# A minibinder for the helix and strand surface of peptidase M15

This site on a peptidase M15 from Selenomonadaceae poses a mixed chemical problem. Tryptophans and tyrosines lie among acidic and basic side chains, so a binder has to cover aromatic rings while accommodating the charges beside them.

Target sequence: MGSRYFSDYELECHGDGCCNGGVDKINPILLQKLDQLREMVGGALELSCAYRCPVHNEEVGGVPNSQHVLGNGADVQTPNYRWCSTPEELAWYCEKVGFDAIGIYDWGCHVDVRDNGESPNYYRW

Starting binder: MNYELVRESDNIIDDDDGRFRAFSATIQHRSDPDDFVLILIRLSDPDDPSTRTLRVVPPGQPGRELSELPAEIRRIAEAFLRRHGLL

Here is the predicted structure of the unmutated complex.
């Protein structure tokens, strides 16, 4: 089963002609946790990135073992809600959901399930 | 004391923005698990504390500075930072 809230377009590789989208390579645990995050925030969230094929990953300067290449990672943009409008507030919700990793940036949060959901909140940056 | 340090981590992160050392601490209210703060530190040079940047994740609040935390939480955060040579 796919995601309840995130379309294949949002989830697939955004490279130009480099692969066939790759949504089937995405870890379903990531999708379940992204849906939980969306429900907990209580409003639509946008992804800037989820799956990246190895070709596209190299083009954008990603590390060779990127969690996006493994289908475990997503980059969630900070929304603009009264209750969630900073990367730190988004990270609070990510912590409540319990991704294995949460990285905070000025644009939002990277989240991933690098341990298949078995190490909630272990990796933070 | 109403708060305690309940989790900390020290990891090397190799992410799309580069390779760095990351420390974290979770400081949480003893009777309210939703009342927590994360203290997040990156060292761009894993061996040099002067390369650190710090981020505070408040519970739904716009706190941006360590000095803006409630006194008890700030004291716990500062003790954590001192133990790791980051303060």
């Amino acid at each position: 089963m796919g995601s309840r809230y995130f379309s294949d377009y949002e989830l697939e590789c955004h490279g130009d002609g480099c692969c066939n989208g790759g949504v089937d390579k995405i870890n379903p645990i990531l999708l379940q946790k992204l849906d939980q995050l969306r429900e907990m925030v209580g409003g639509a969230l946008e992804l800037s990135c989820a799956y990246r094929c190895p070709v596209h990953n190299e083009e954008v300067g990603g590390v060779p073992n990127s969690q996006h290449v493994l289908g475990n990672g997503a980059d969630v943009q900070t929304p603009n809600y009264r209750w969630c409008s900073t990367p730190e507030e988004l990270a609070w919700y990510c912590e409540k959901v319990g991704f294995d990793a949460i990285g905070i940036y000025d644009w939002g949060c990277h989240v991933d399930v690098r341990d298949n959901g078995e190490s909630p909140n272990y990796y933070r940056w | 004391m109403n708060y305690e340090l309940v989790r900390e981590s020290d990891n090397i992160i190799d992410d799309d923005d580069g390779r760095f050392r990351a420390f974290s601490a979770t400081i949480q209210h003893r009777s309210d698990p939703d009342d927590f703060v994360l203290i997040l530190i990156r060292l761009s040079d894993p061996d040099d504390p002067s390369t650190r940047t710090l981020r505070v994740v408040p519970p739904g609040q716009p706190g941006r500075e360590l000095s803006e935390l409630p006194a008890e939480i700030r004291r716990i955060a500062e003790a954590f930072l001192r133990r790791h040579g980051l303060l």

Nothing here is measured in a lab; structures and outcomes alike are computed.

The binder approaches with four strands and their loops, facing the target's helical residues E88 to K96 and its terminal stretch, Y122 to W125. Each variant is compared with the parent, the best design up to that point.

## The helix rim and the middle of the sheet

D34F is predicted to make the binder hold the target more loosely. The loop aspartate forms a salt bridge with the target's K96, whereas phenylalanine only lies against the lysine. Packing probably fails to repay the lost charge pair, and the starting design remains the parent.

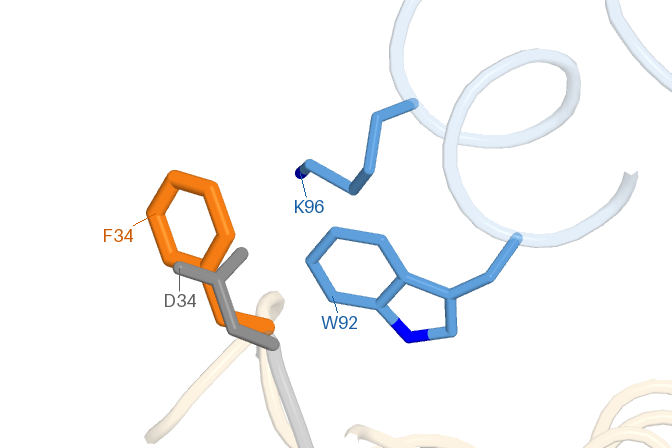
D34F beside the target's W92 and K96, with the old side chain gray, the new one orange and target residues blue. Throughout, dashed lines are the polar contacts of just the one model drawn; the description keeps to bonds found in a majority of the models.

For predicted binding, S24V is beneficial. On the second strand, serine hydrogen-bonds to the target's R124 and packs against it; valine keeps the packing and also reaches the target's Y122. The binder's R7 and S9 settle against that tyrosine too, and its N11 bonds to the backbone of the target's N121. The binder's T26 gives up its bond to R124, while R7 no longer sits near that like charge. A small nonpolar group seems to help this parent seat against the tyrosine. S24V is carried forward.

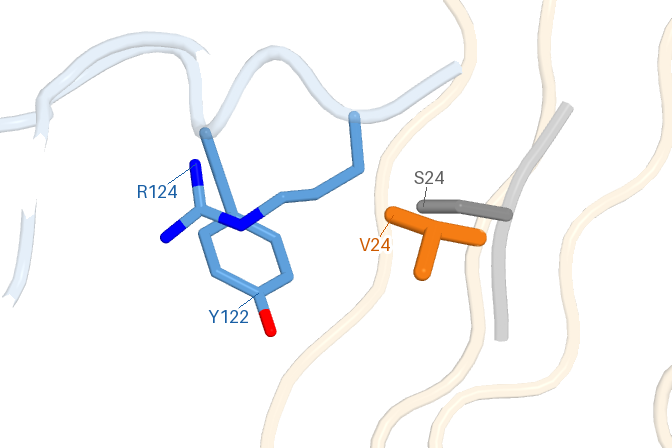
S24V with the target's Y122 and R124.

With D14E and D34E together, the modelled hold is essentially unchanged. Position 14 only grazes the target's V63 with either acid, and E34 preserves the packing and salt bridge with the target's K96. This suggests that charge matters more than length at 34. Neither edit is kept.

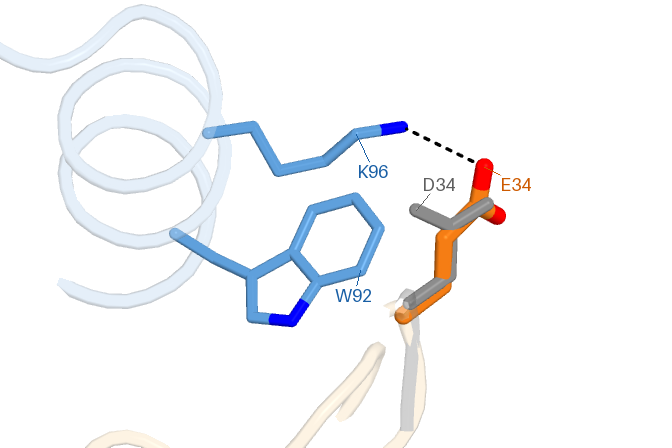
D34E with the target's W92 and K96.

T26F with F36V comes out worse in the prediction. At 26, a hydrogen bond to the target's Y122 becomes ring packing. On the third strand, F36 spans the target's W92, E95 and K96, but valine reaches only W92. The binder's R7 and L38 also lose contact with E95. Thinner coverage of the helix is a plausible cause, though the two edits cannot be separated, and the parent stays.

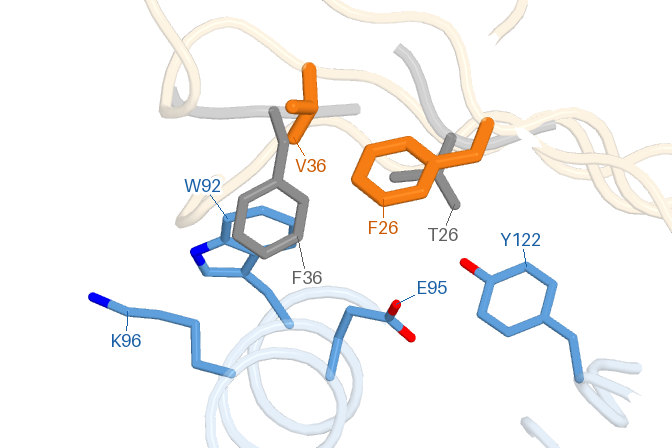
F36V and T26F with the target's W92, E95, K96 and Y122.

## Around the target's W125

A22Q is predicted to bind much more loosely. Alanine on the second strand rests against the target's W125, while the larger glutamine hardly touches it. The binder's S9 and N11 also lose their backbone bonds to the target's Y122 and N121. The likely reading is that a long polar side chain does not fit here and disturbs the neighbouring strand. Alanine stays.

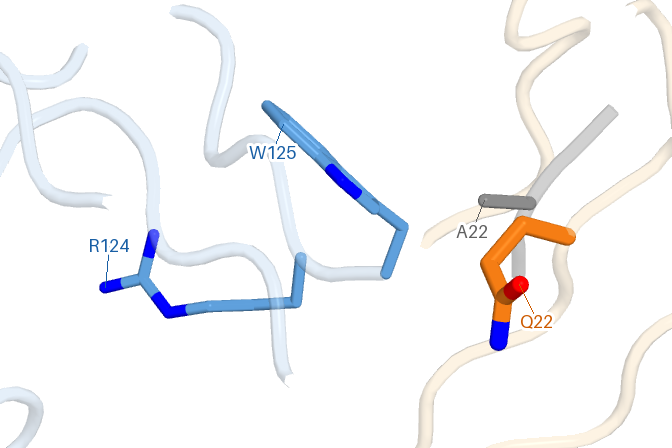
A22Q with the target's R124 and W125.

For computed binding, L40N is very harmful. Leucine on the third strand packs against the target's R124 and W125. Asparagine replaces that with a hydrogen bond to the W125 backbone, and the binder's N11 loses its contacts with the target's N121 and Y123. A new salt bridge from the binder's R55 to the target's D106 does not rescue it. The position appears to need hydrophobic bulk, and leucine is retained.

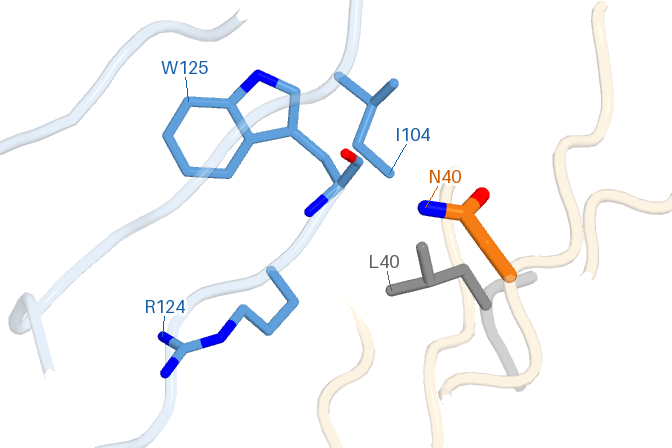
L40N with the target's I104, R124 and W125.

With I13L, the predicted hold stays about the same. Both isomers pack from the first strand onto the target's Y123 and W125, so the branch point seems unimportant. The binder's D15 and R42 lose hydrogen bonds to the target's Y105 and I104 without evident cost. The parent keeps isoleucine.

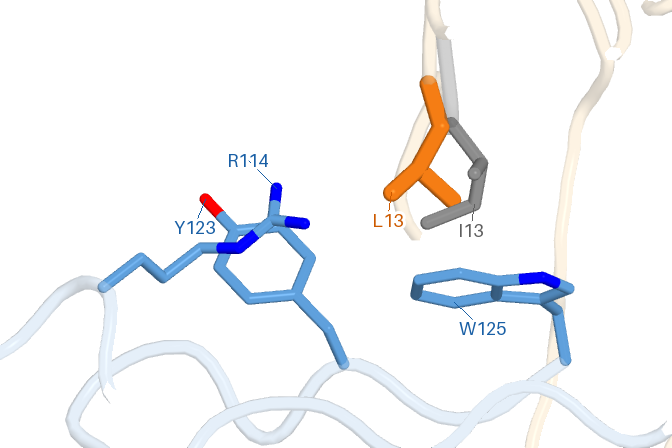
I13L with the target's R114, Y123 and W125.

F20L with P62E makes no real difference to the prediction. On the second strand, leucine only brushes the target's W125, where phenylalanine packs against it. The binder's loop position 62 goes from a glancing touch on the target's T86 to no lasting contact. Full ring contact at 20 looks dispensable in this pairing, and neither edit is adopted.

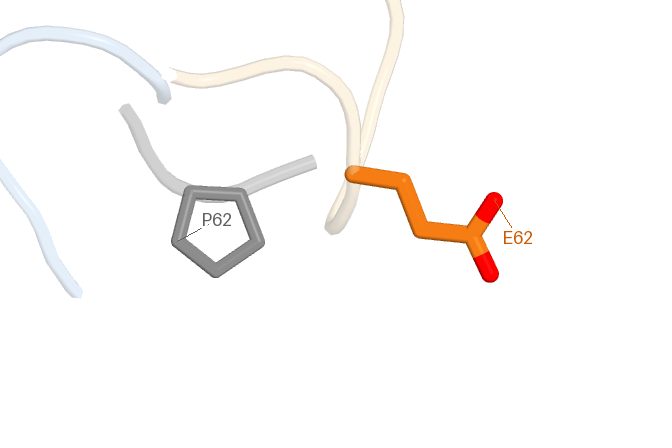
P62E, with the old binder laid onto the new pose and no target residue near enough to draw.

## Between the helix and the target's Y122

T26K with P59G is predicted to bind more tightly. Threonine on the second strand hydrogen-bonds to the target's Y122; lysine instead lies along the target's E95 and forms a salt bridge. The binder's R7 leaves E95 and bonds to the backbone of the target's S119 and P120. Loop position 59 only skims the target's W92 before and after. Lysine may take over the acid and free the arginine for the loop, but neither edit is tested alone. Both enter the new parent.

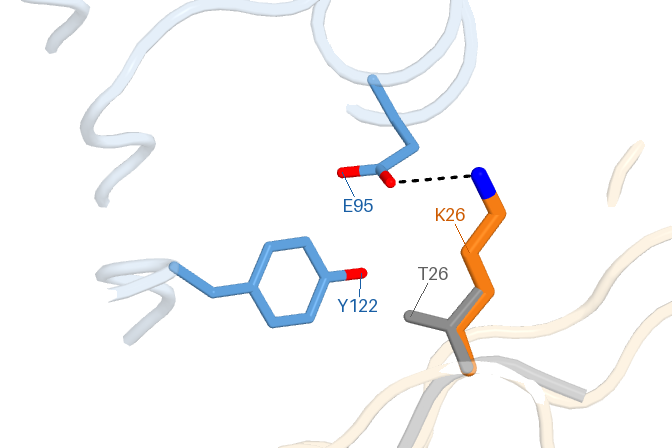
T26K with the target's E95 and Y122.

For modelled binding, V24S with E68D is inconsequential. Serine keeps the packing on the target's R124 but loses Y122, and loop position 68 makes no stable contact either way. The backbone of the binder's G59 gains a bond to the target's T86, while its N11 and D15 lose bonds. Valine's earlier advantage may therefore depend on the surrounding residues, though the second edit clouds the comparison. The parent keeps V24 and E68.

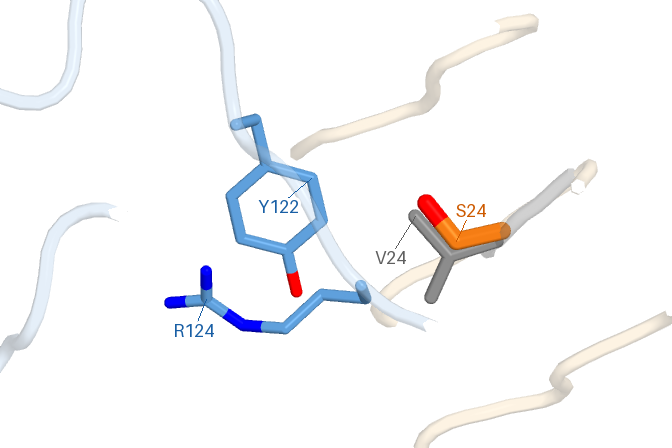
V24S with the target's Y122 and R124.

With L38M and G59L, the computed hold is about level with the parent's. Methionine on the third strand keeps leucine's contact with the target's E95 and adds R124, and L59 packs on the target's W92. The contacts do not explain why this extra packing brings no gain. Neither edit is carried forward.

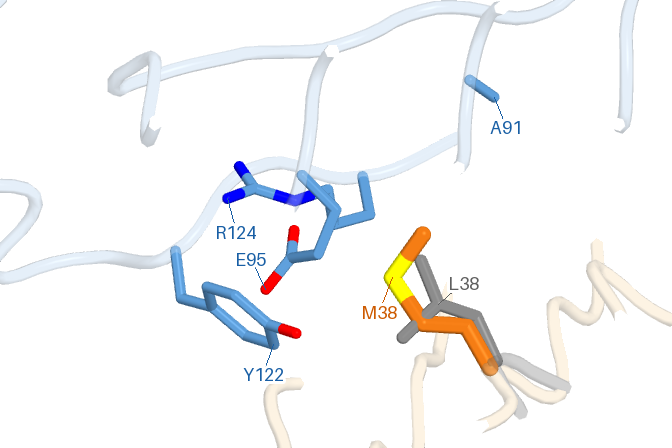
L38M with the target's A91, E95, Y122 and R124.

## Side-chain size across the binding face

F20W comes out far worse in the prediction. Tryptophan still packs on the target's W125, but the binder's R7 and S9 lose their backbone bonds to the target's S119, P120 and Y122. Since the smaller leucine was tolerated, the bigger ring probably shifts the binder enough to pull its first strand away. Phenylalanine stays.

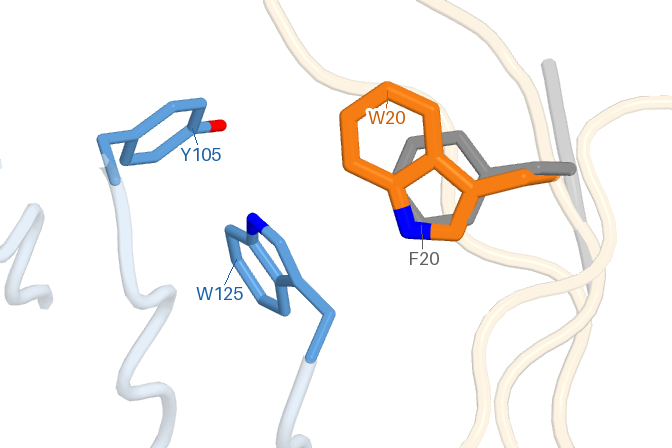
F20W with the target's Y105 and W125.

R55K is predicted to bind much as the parent does. Arginine on the fourth strand packs on the target's E88 and I104 and pairs with the acid; lysine keeps only the I104 contact. That salt bridge apparently contributes little, perhaps because water competes for it. The edit is not kept.

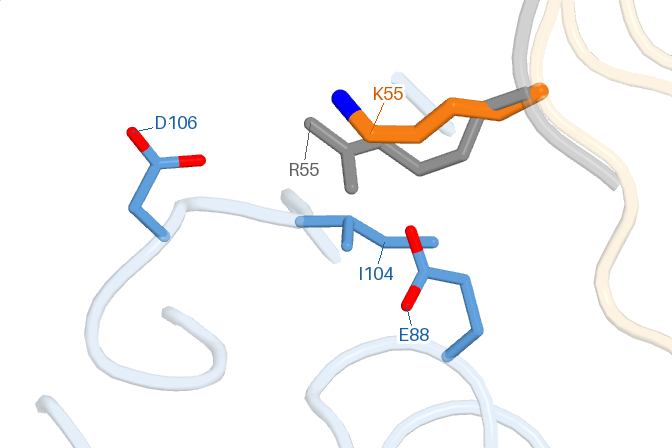
R55K with the target's E88, I104 and D106.

For expected binding, I13L is again inconsequential, now in the parent carrying K26 and G59. Packing on the target's Y123 and W125 persists. The binder's D16 loses its salt bridge to the target's R52, and its D15 a bond to W125, suggesting some slack in this acidic loop. Isoleucine remains.

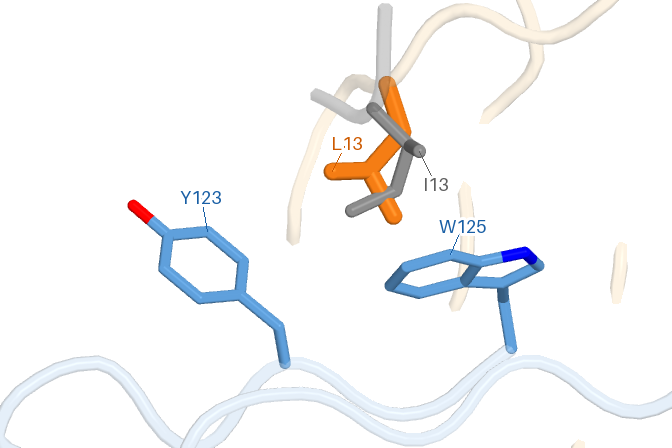
I13L with the target's Y123 and W125.

With F36M, the modelled hold is effectively unchanged. Methionine covers the target's W92, E95 and K96, as phenylalanine does and the earlier valine did not. Reach seems to count for more than aromaticity here. The parent is unaltered.

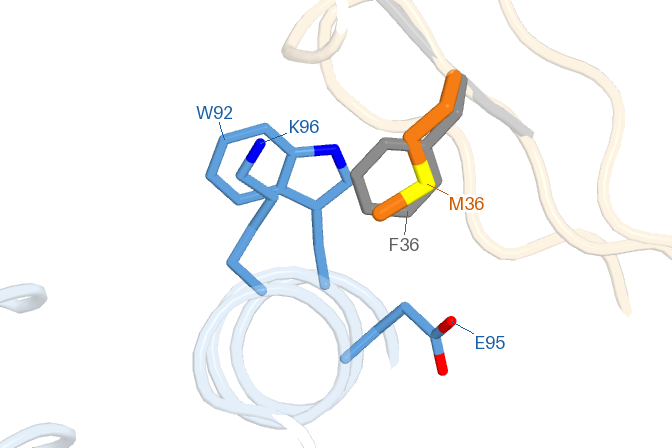
F36M with the target's W92, E95 and K96.

I13V with P62A makes no appreciable difference to the prediction. Valine keeps the target's W125 but falls short of Y123, and the binder's position 62 stays clear of the target. Position 13 appears to accept several aliphatic shapes. Neither edit is kept.

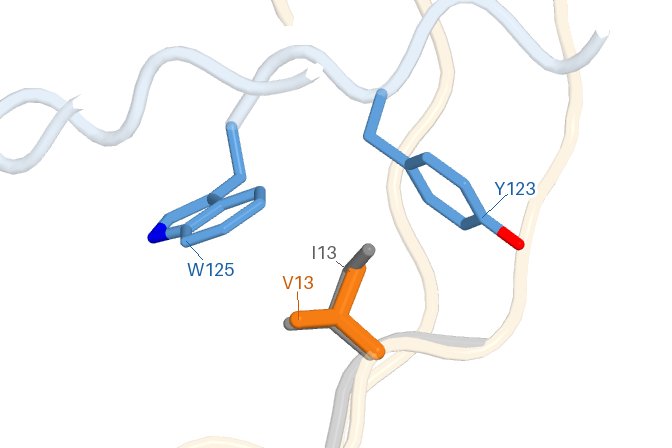
I13V with the target's Y123 and W125.

## What the target wants from a binder

The best design carries S24V, T26K and P59G. Its interface is confidently modelled, and it is predicted to bind far better than the starting design.

Final binder: MNYELVRESDNIIDDDDGRFRAFVAKIQHRSDPDDFVLILIRLSDPDDPSTRTLRVVPGGQPGRELSELPAEIRRIAEAFLRRHGLL

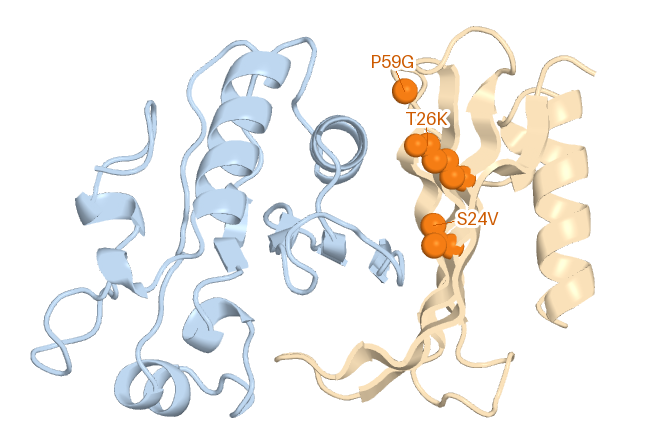
The final complex, with the target pale blue, the binder pale orange and side chains that differ from the start as orange spheres.

The predictions favor a close-fitting nonpolar surround for the target's W125: a small alanine at binder position 22, leucine at 40, an aliphatic residue at 13, and phenylalanine or leucine at 20. Valine at 24 suits the target's Y122 and R124, though its advantage is not seen in every setting. The binder's R7, S9 and N11 bond to the target's backbone from S119 to Y122, and each large predicted setback breaks some of these bonds.

Along the target's helix, the predictions favor an acid at binder position 34 facing K96, a long hydrophobic side chain at 36 and, with credit shared with P59G, lysine at 26 facing E95. Binder positions 14, 38, 55, 62 and 68 tolerate the edits tried. The things to avoid are a long polar residue at 22, a polar replacement at 40, an oversized ring at 20, trading the charge at 34 for a ring, and the pairing of F26 with V36.